Designing a minibinder against an archaeal flavodoxin-like protein

The surface covered by the binder is assembled from strands, loops and helices of a flavodoxin-like domain-containing protein from a Candidatus Heimdallarchaeota archaeon. It mixes aromatic and aliphatic side chains with positively charged lysines and arginines.

The target sequence, which may be one domain of the protein: MSKAIVIYNSRSGNTKEVATKIAEGLGADLVSYKEIPDLKKYDLMVFGTWLIMSTISPAGKKFMKKLDSEAMKGKNVALFITAGSPDQSMKRKGTKILQKDIAFNRMVEILEAKGAKIVKERLTIVGAYKFLPWGSGSKYKGHPTDEELQHSIKFGESLKKKYLK

The starting design, a helical minibinder of 63 residues: EDEYLFAMEILLEDLKEENPRWGRRLERMIRRFKDEMRRDGRSELSEEAQREFQEFLEEIDRD

A model of the two together, with the target as the first chain:
């Protein structure tokens, strides 16, 4: 029987909420990046982190770089992020690229170096933080919405249908 | 308030735990940016400050 796991790095809880719903739809184990088990028994892994501008969080980067290459080799991996402005363009050597695409490219680079097979299905949820410490200021206050959480469940269900038996 | 400054303070909490050396650098950067905003009468980070923060993020990402 094929098994899946969702591994997340979260700061304000938004990424954890998204990860929880993905795991629900996928029927997967769910762990924090601080509690990663032996990954060899999993056939599908889902990794998620939050962004600061176009950059994955330092803890998110660190846990992905620490993954055991032997456990990752040839494994299907799906990715998700939470971000404040994932569709905002950045200029790189005269070419415009979205913040989310910069971040996903970085995650792909790290995980492919571990031998993972990154699947094309990805999830982006707006809202890296719930609240500012001083009151209002985030245009994404109230995220993730019920609709975004439902979308996360459906993302997990789609991965289950395609990659698990 | 400023969205990037808020993101910097959230990052600082992560760095204090994961990478104290980077955390101390970011804390000094935040204090300097706040002082600069106060002196200039600004409620948002300058473009120069935003570029400096982006460079800091790229430096951490390479490490």

All structures and outcomes here are computed predictions, plausible but untested by experiment. Each mutant is compared with its parent, the best design so far. The first parent is the starting design, which has no reliable placement on the target.

1. Glu18Lys + Leu57Phe + Asp61Glu decreases predicted affinity. These mutations reverse a charge in binder helix 1 and enlarge two side chains in helix 3. Neither parent nor mutant docks convincingly, so contacts cannot explain the decline.

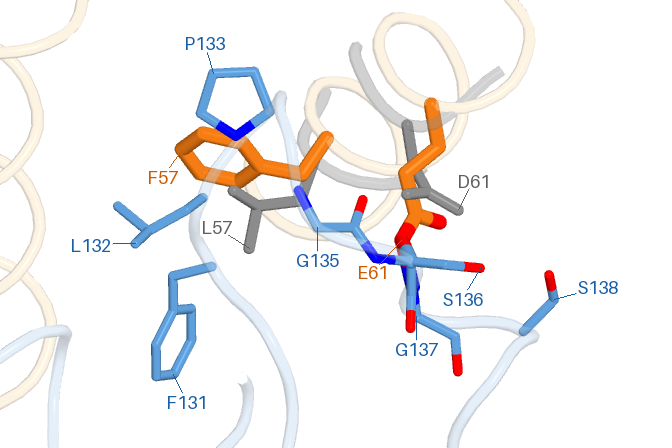
Asp61Glu and Leu57Phe near target Phe131, Leu132 and Pro133, with the parent overlaid on the mutant's pose, old side chains in gray, new ones in orange and target residues in blue. Throughout, dashed lines are the polar contacts of just the one model drawn; some don't hold up in repeat predictions, and the text doesn't count them.

2. Ile10Thr leaves predicted affinity about the same. A hydrophobic side chain in helix 1 becomes smaller and more polar, and the binder's position stays uncertain.

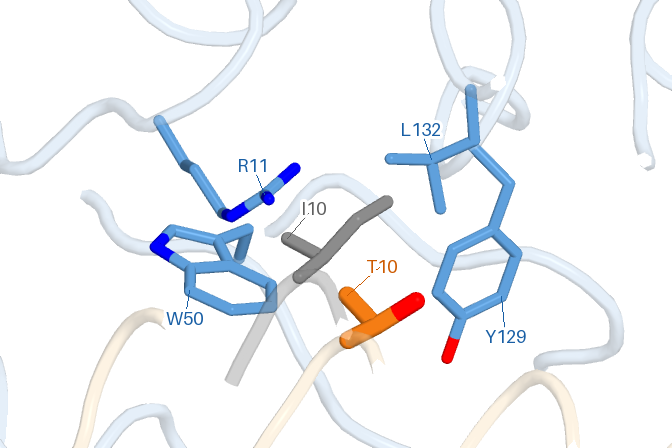
Ile10Thr with target Arg11, Trp50, Tyr129 and Leu132.

3. With Gln54Lys, the modelled interaction is essentially unchanged. Adding a positive charge to helix 3 does not settle the binder on the target.

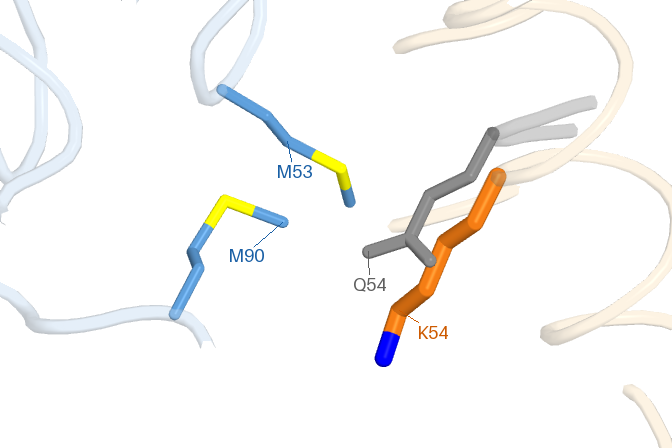
Gln54Lys with target Met53 and Met90.

4. Glu17Met + Glu18Ile + Arg62Tyr is expected to bind about as well as the parent. Three charged residues give way to more hydrophobic ones, yet no dependable interface emerges.

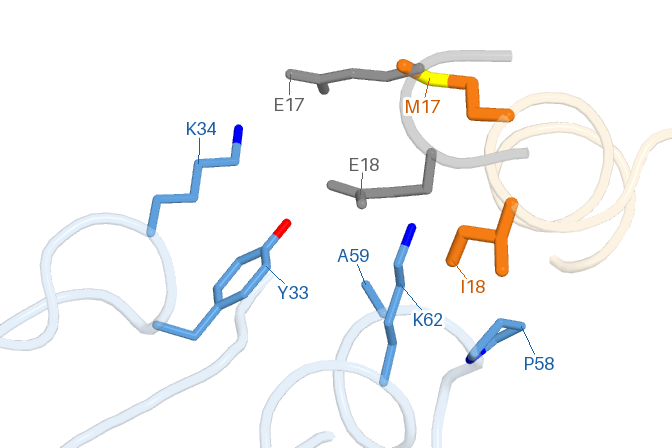
Glu18Ile and Glu17Met with target Tyr33, Lys34, Pro58, Ala59 and Lys62.

5. Asp14Glu + Gln54Phe + Ile60Asn weakens the modelled interaction. An acidic side chain lengthens in helix 1, while helix 3 gains an aromatic ring and trades an aliphatic residue for a polar one. Without a trustworthy pose, the cause remains open.

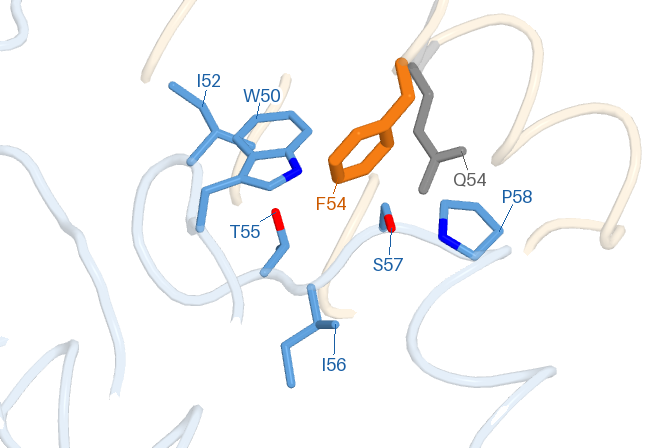
Gln54Phe near target Trp50, Ile52, Thr55 and Pro58, with the parent overlaid on the mutant's pose.

6. Leu15Met makes no appreciable difference to predicted affinity. This conservative exchange in helix 1 leaves the placement unresolved, and the starting design is still the parent.

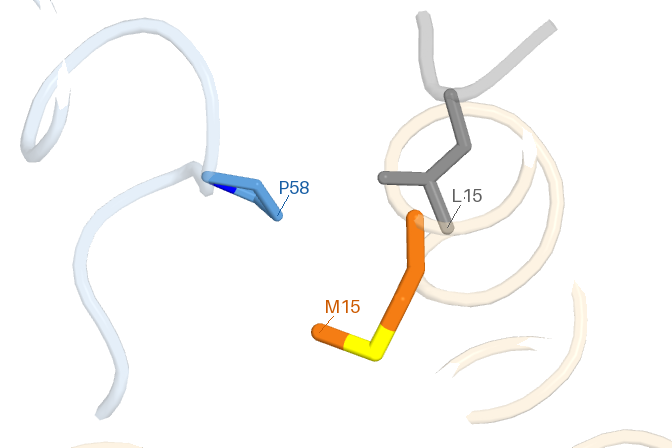
Leu15Met with target Pro58.

7. Asp14Glu alone greatly increases predicted affinity. The binder now takes a defined pose, in which its Glu14 forms a salt bridge with target Arg11 and rests against target Trp50 and Pro58. Glutamate is one methylene longer than aspartate, which probably lets the charge reach the arginine while the carbon chain meets the two rings. The same mutation is present in mutant 5, where its companions apparently cancel the benefit. This mutant becomes the parent.

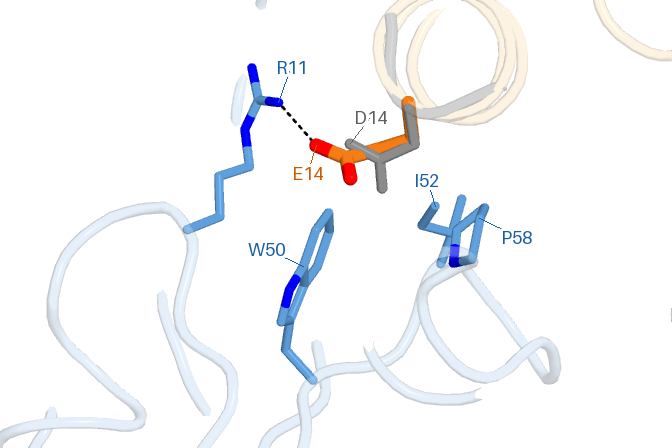
Asp14Glu near target Arg11, Trp50, Ile52 and Pro58, with the previous parent overlaid on the mutant's pose.

8. Glu18Asn + Met29Leu + Asp63Leu is expected to be a weaker binder. Binder Asn18 still touches target Pro58 and Ala59 and keeps a backbone hydrogen bond with target Lys62, but the neutral amide loses the salt bridge to that lysine. A backbone hydrogen bond with target Lys61 passes from binder position 63 to binder Asp61. Binder position 29 has no lasting target contact before or after, so any effect there is probably indirect. The lost salt bridge may contribute, but no mutation is isolated.

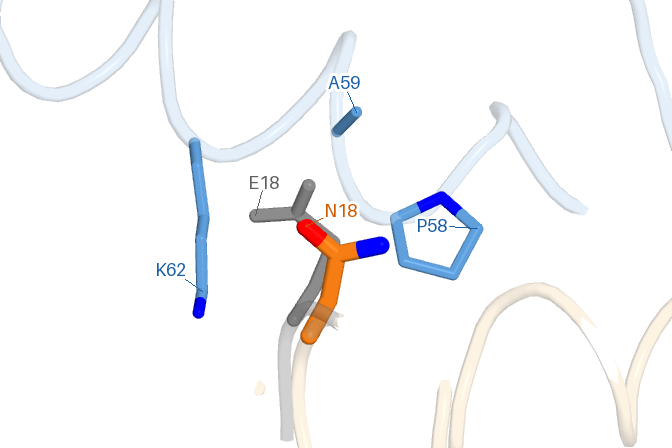
Glu18Asn with target Pro58, Ala59 and Lys62.

9. With Phe6Tyr + Ile10Thr + Glu18Asn, predicted affinity decreases sharply. In the parent, binder Phe6 lies against target Leu132 and Pro133, binder Ile10 against target Arg11, Trp50 and Ile52, and binder Glu18 pairs with target Lys62. The mutant can no longer be placed reliably. Making two packing residues more polar while removing a charge pair plausibly undermines the hold of helix 1.

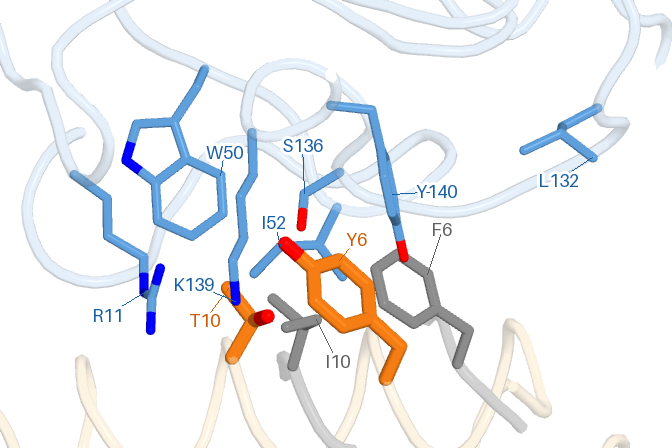
Phe6Tyr and Ile10Thr with target Arg11, Trp50, Ile52 and Leu132.

10. Leu11Phe + Glu14Gly + Leu57Glu makes the modelled interaction much weaker. The defined pose is lost again. Glycine removes the side chain that reaches target Arg11 and is also a poor helix former, making it a likely culprit in light of mutant 7. However, phenylalanine may crowd the spot where binder Leu11 meets target Ile52 and Pro58. A charge may also be unwelcome in place of binder Leu57, which only grazes target Ser54, Thr55, Met90 and Arg92.

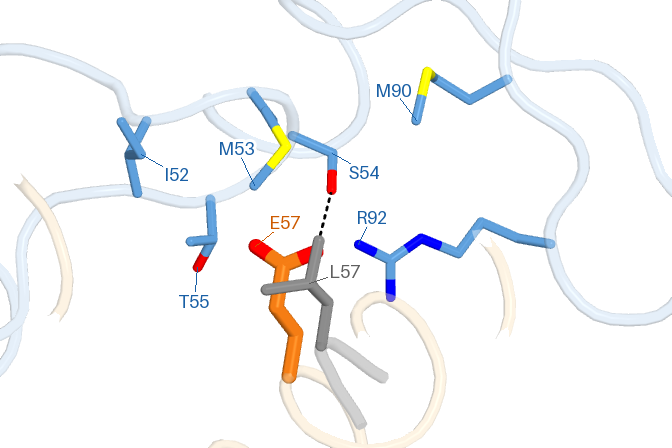
Leu57Glu with target Met53, Ser54, Thr55, Met90 and Arg92.

11. Glu58Tyr decreases predicted affinity. Binder Glu58 both lies against target Arg92 and forms a salt bridge with it, whereas tyrosine keeps only the packing. Binder Asp61 gives up its bonds to target Thr55 and Arg92 for a salt bridge with target Arg106, and binder Ile10 loses touch with target Ile52. An aromatic ring seems a poor substitute for the charge pairing here. Mutant 7 remains the parent.

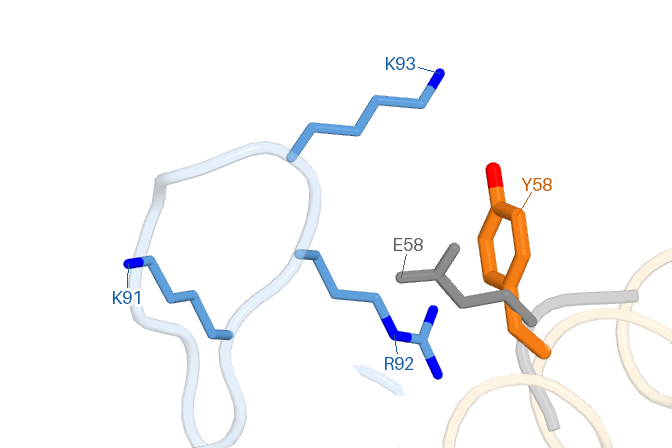
Glu58Tyr with target Lys91, Arg92 and Lys93.

12. With Phe6Val + Phe33Val + Asp63Leu, the modelled interaction gets stronger. Binder Val6 keeps contact with target Leu132 and exchanges target Pro133 for Tyr129. Binder Glu9 and Ile10 now reach that proline, and binder Glu3 gains a hydrogen bond to target Ser85, although binder Glu14 loses its salt bridge with target Arg11. Binder position 33 makes no stable target contact in either form, and binder Leu63 preserves the backbone hydrogen bonds with target Lys61, Lys65 and Arg106. The smaller residue at position 6 may let helix 1 settle more snugly, but the credit belongs to the set. All three mutations are carried forward.

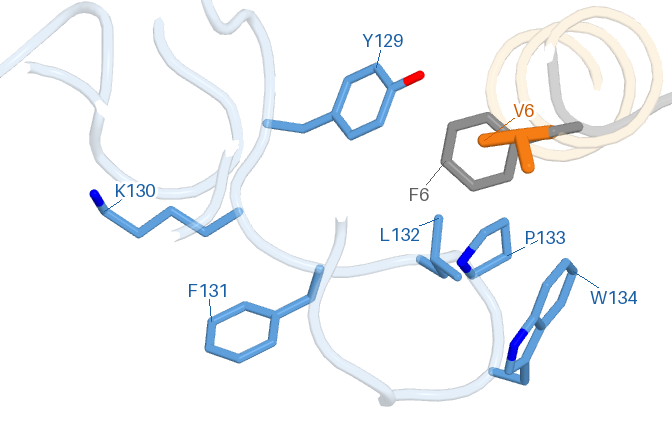
Phe6Val with target Tyr129, Leu132, Pro133 and Trp134.

13. Ile10Thr + Glu18Asn + Glu47Pro is expected to be a far weaker binder. Binder Ile10 contacts target Trp50, Ile52, Tyr129 and Pro133, of which threonine retains only the tryptophan. Binder Asn18 merely brushes target Ala59 and Lys62, without the glutamate's salt bridge or backbone hydrogen bond. Binder Val6, Glu9 and Leu57 also part from target Leu132, Pro133 and Met90, respectively. Binder position 47 lies outside the interface, but proline may distort helix 3 and add to the loosening.

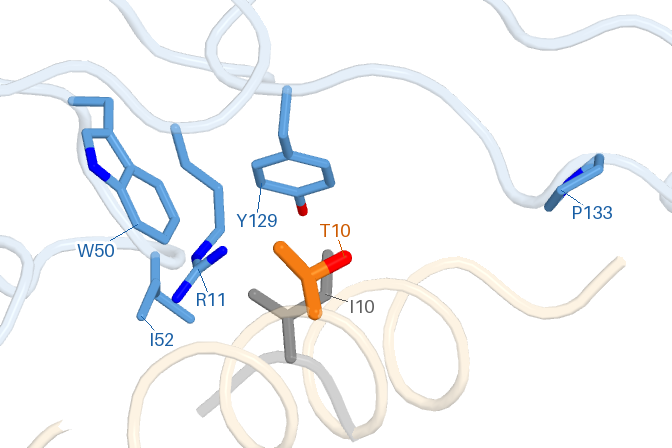
Ile10Thr with target Trp50, Ile52, Tyr129 and Pro133.

14. Ile10Thr on its own weakens the modelled interaction. Threonine holds on to target Trp50 and Ile52 but loses target Tyr129 and Pro133. Binder Glu9 also leaves that proline, and binder Asp61 loses its backbone hydrogen bond with target Lys61. The salt bridge from binder Glu14 to target Arg11 returns without making up the difference. This patch appears to prefer the larger, nonpolar isoleucine. The same mutation has little effect in mutant 2, presumably because that parent has no settled interface to disrupt.

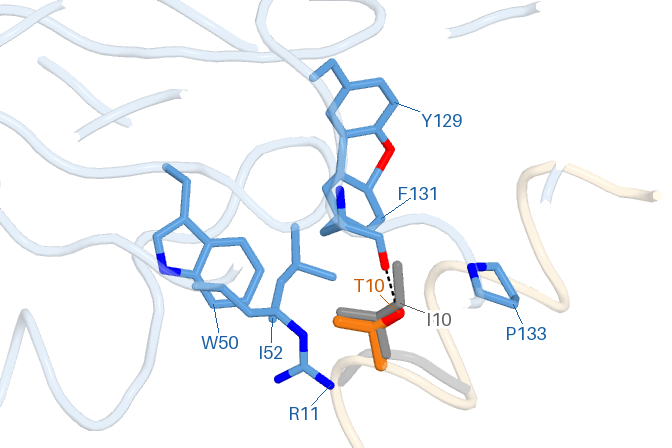
Ile10Thr with target Arg11, Trp50, Ile52, Tyr129, Phe131 and Pro133.

15. Glu3Gln + Phe53Leu + Leu63Ile brings a large decrease in predicted affinity. Binder positions 3 and 53 both lose their packing against target Met53, and Gln3 only skims target Ser85, where glutamate makes a hydrogen bond. Binder Ile63 keeps backbone hydrogen bonds with target Lys65 and Arg106 but not Lys61, and helix 1 sheds contacts with target Ile52, Tyr129 and Pro133. New polar links, from binder Glu14 to target Ser57 and binder Glu58 to target Arg92, do not compensate. Uncovering the methionine is a plausible cause, though it is not tested separately. Mutant 12 remains the parent.

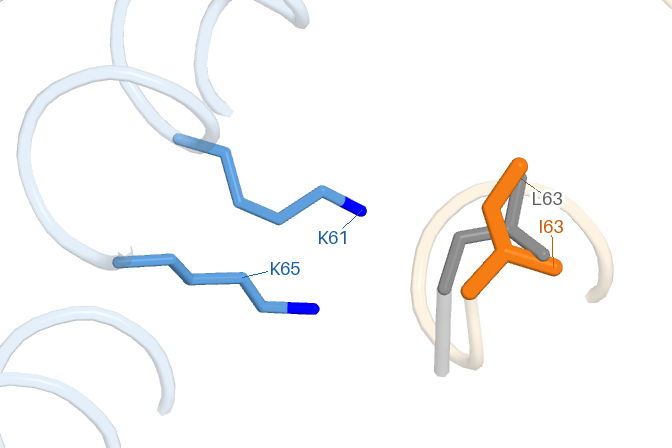
Leu63Ile with target Lys61 and Lys65.

16. Glu18Asn + Ile60Tyr + Arg62Lys increases predicted affinity. Binder Ile60 offers only a backbone hydrogen bond with target Lys61; tyrosine keeps it and adds packing against target Thr55, Pro58 and Lys61. Binder Asn18 loses the salt bridge with target Lys62 but retains its other contacts, and the binder's own Lys62, like the arginine before it, hardly reaches target Arg106. Binder Glu14 pairs with target Arg11 again, while binder Val6 and Leu57 lose target Tyr129 and Met90, respectively. The broad tyrosine ring may account for the gain, but no mutant isolates it. Glu18Asn, also present in mutants 8, 9 and 13, is evidently tolerable in this setting. All three mutations are kept.

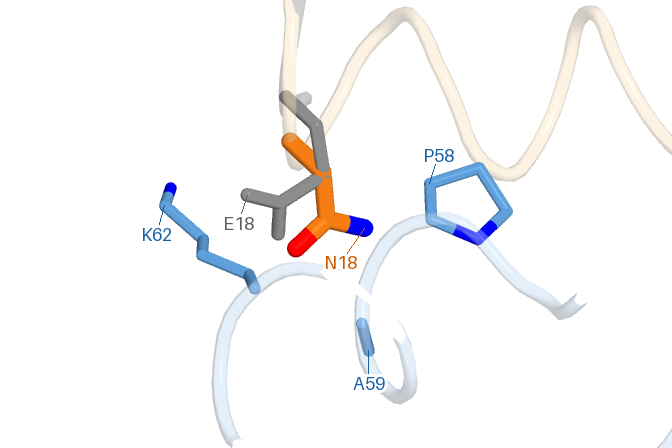
Glu18Asn with target Pro58, Ala59 and Lys62.

The best design overall is mutant 16: EDEYLVAMEILLEELKENNPRWGRRLERMIRRVKDEMRRDGRSELSEEAQREFQEFLEEYDKL

It carries Phe6Val + Asp14Glu + Glu18Asn + Phe33Val + Ile60Tyr + Arg62Lys + Asp63Leu. Its interface is confidently modelled, and it is expected to be a much stronger binder than the starting design.

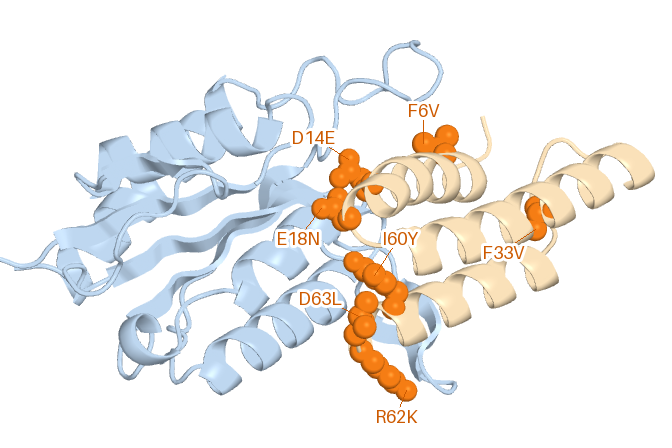
The final complex, with the target in pale blue, the binder in pale orange and the side chains that differ from the start as orange spheres.

The predictions favor a binder that covers the target's hydrophobic residues with helices 1 and 3 and sets acids beside its arginines. The clearest preferences come from single mutations. Binder position 14 favors glutamate, long enough to span target Trp50, Pro58 and Arg11. Position 10 favors a nonpolar isoleucine against target Trp50, Ile52 and Tyr129, and position 58 favors glutamate over tyrosine beside target Arg92, which pairs with binder Asp61 in the final design.

With less certainty, the predictions favor a compact valine at binder position 6 against target Leu132, leucine at 11 against target Ile52 and Pro58, phenylalanine at 53 over target Met53, and tyrosine at 60 across target Thr55, Pro58 and Lys61. Binder position 18 can do without its charge, and position 63 makes its backbone hydrogen bonds as either aspartate or leucine. The predictions argue against shortening binder Glu14, making position 10 polar or uncovering target Met53, and they suggest caution with glycine or proline inside the helices.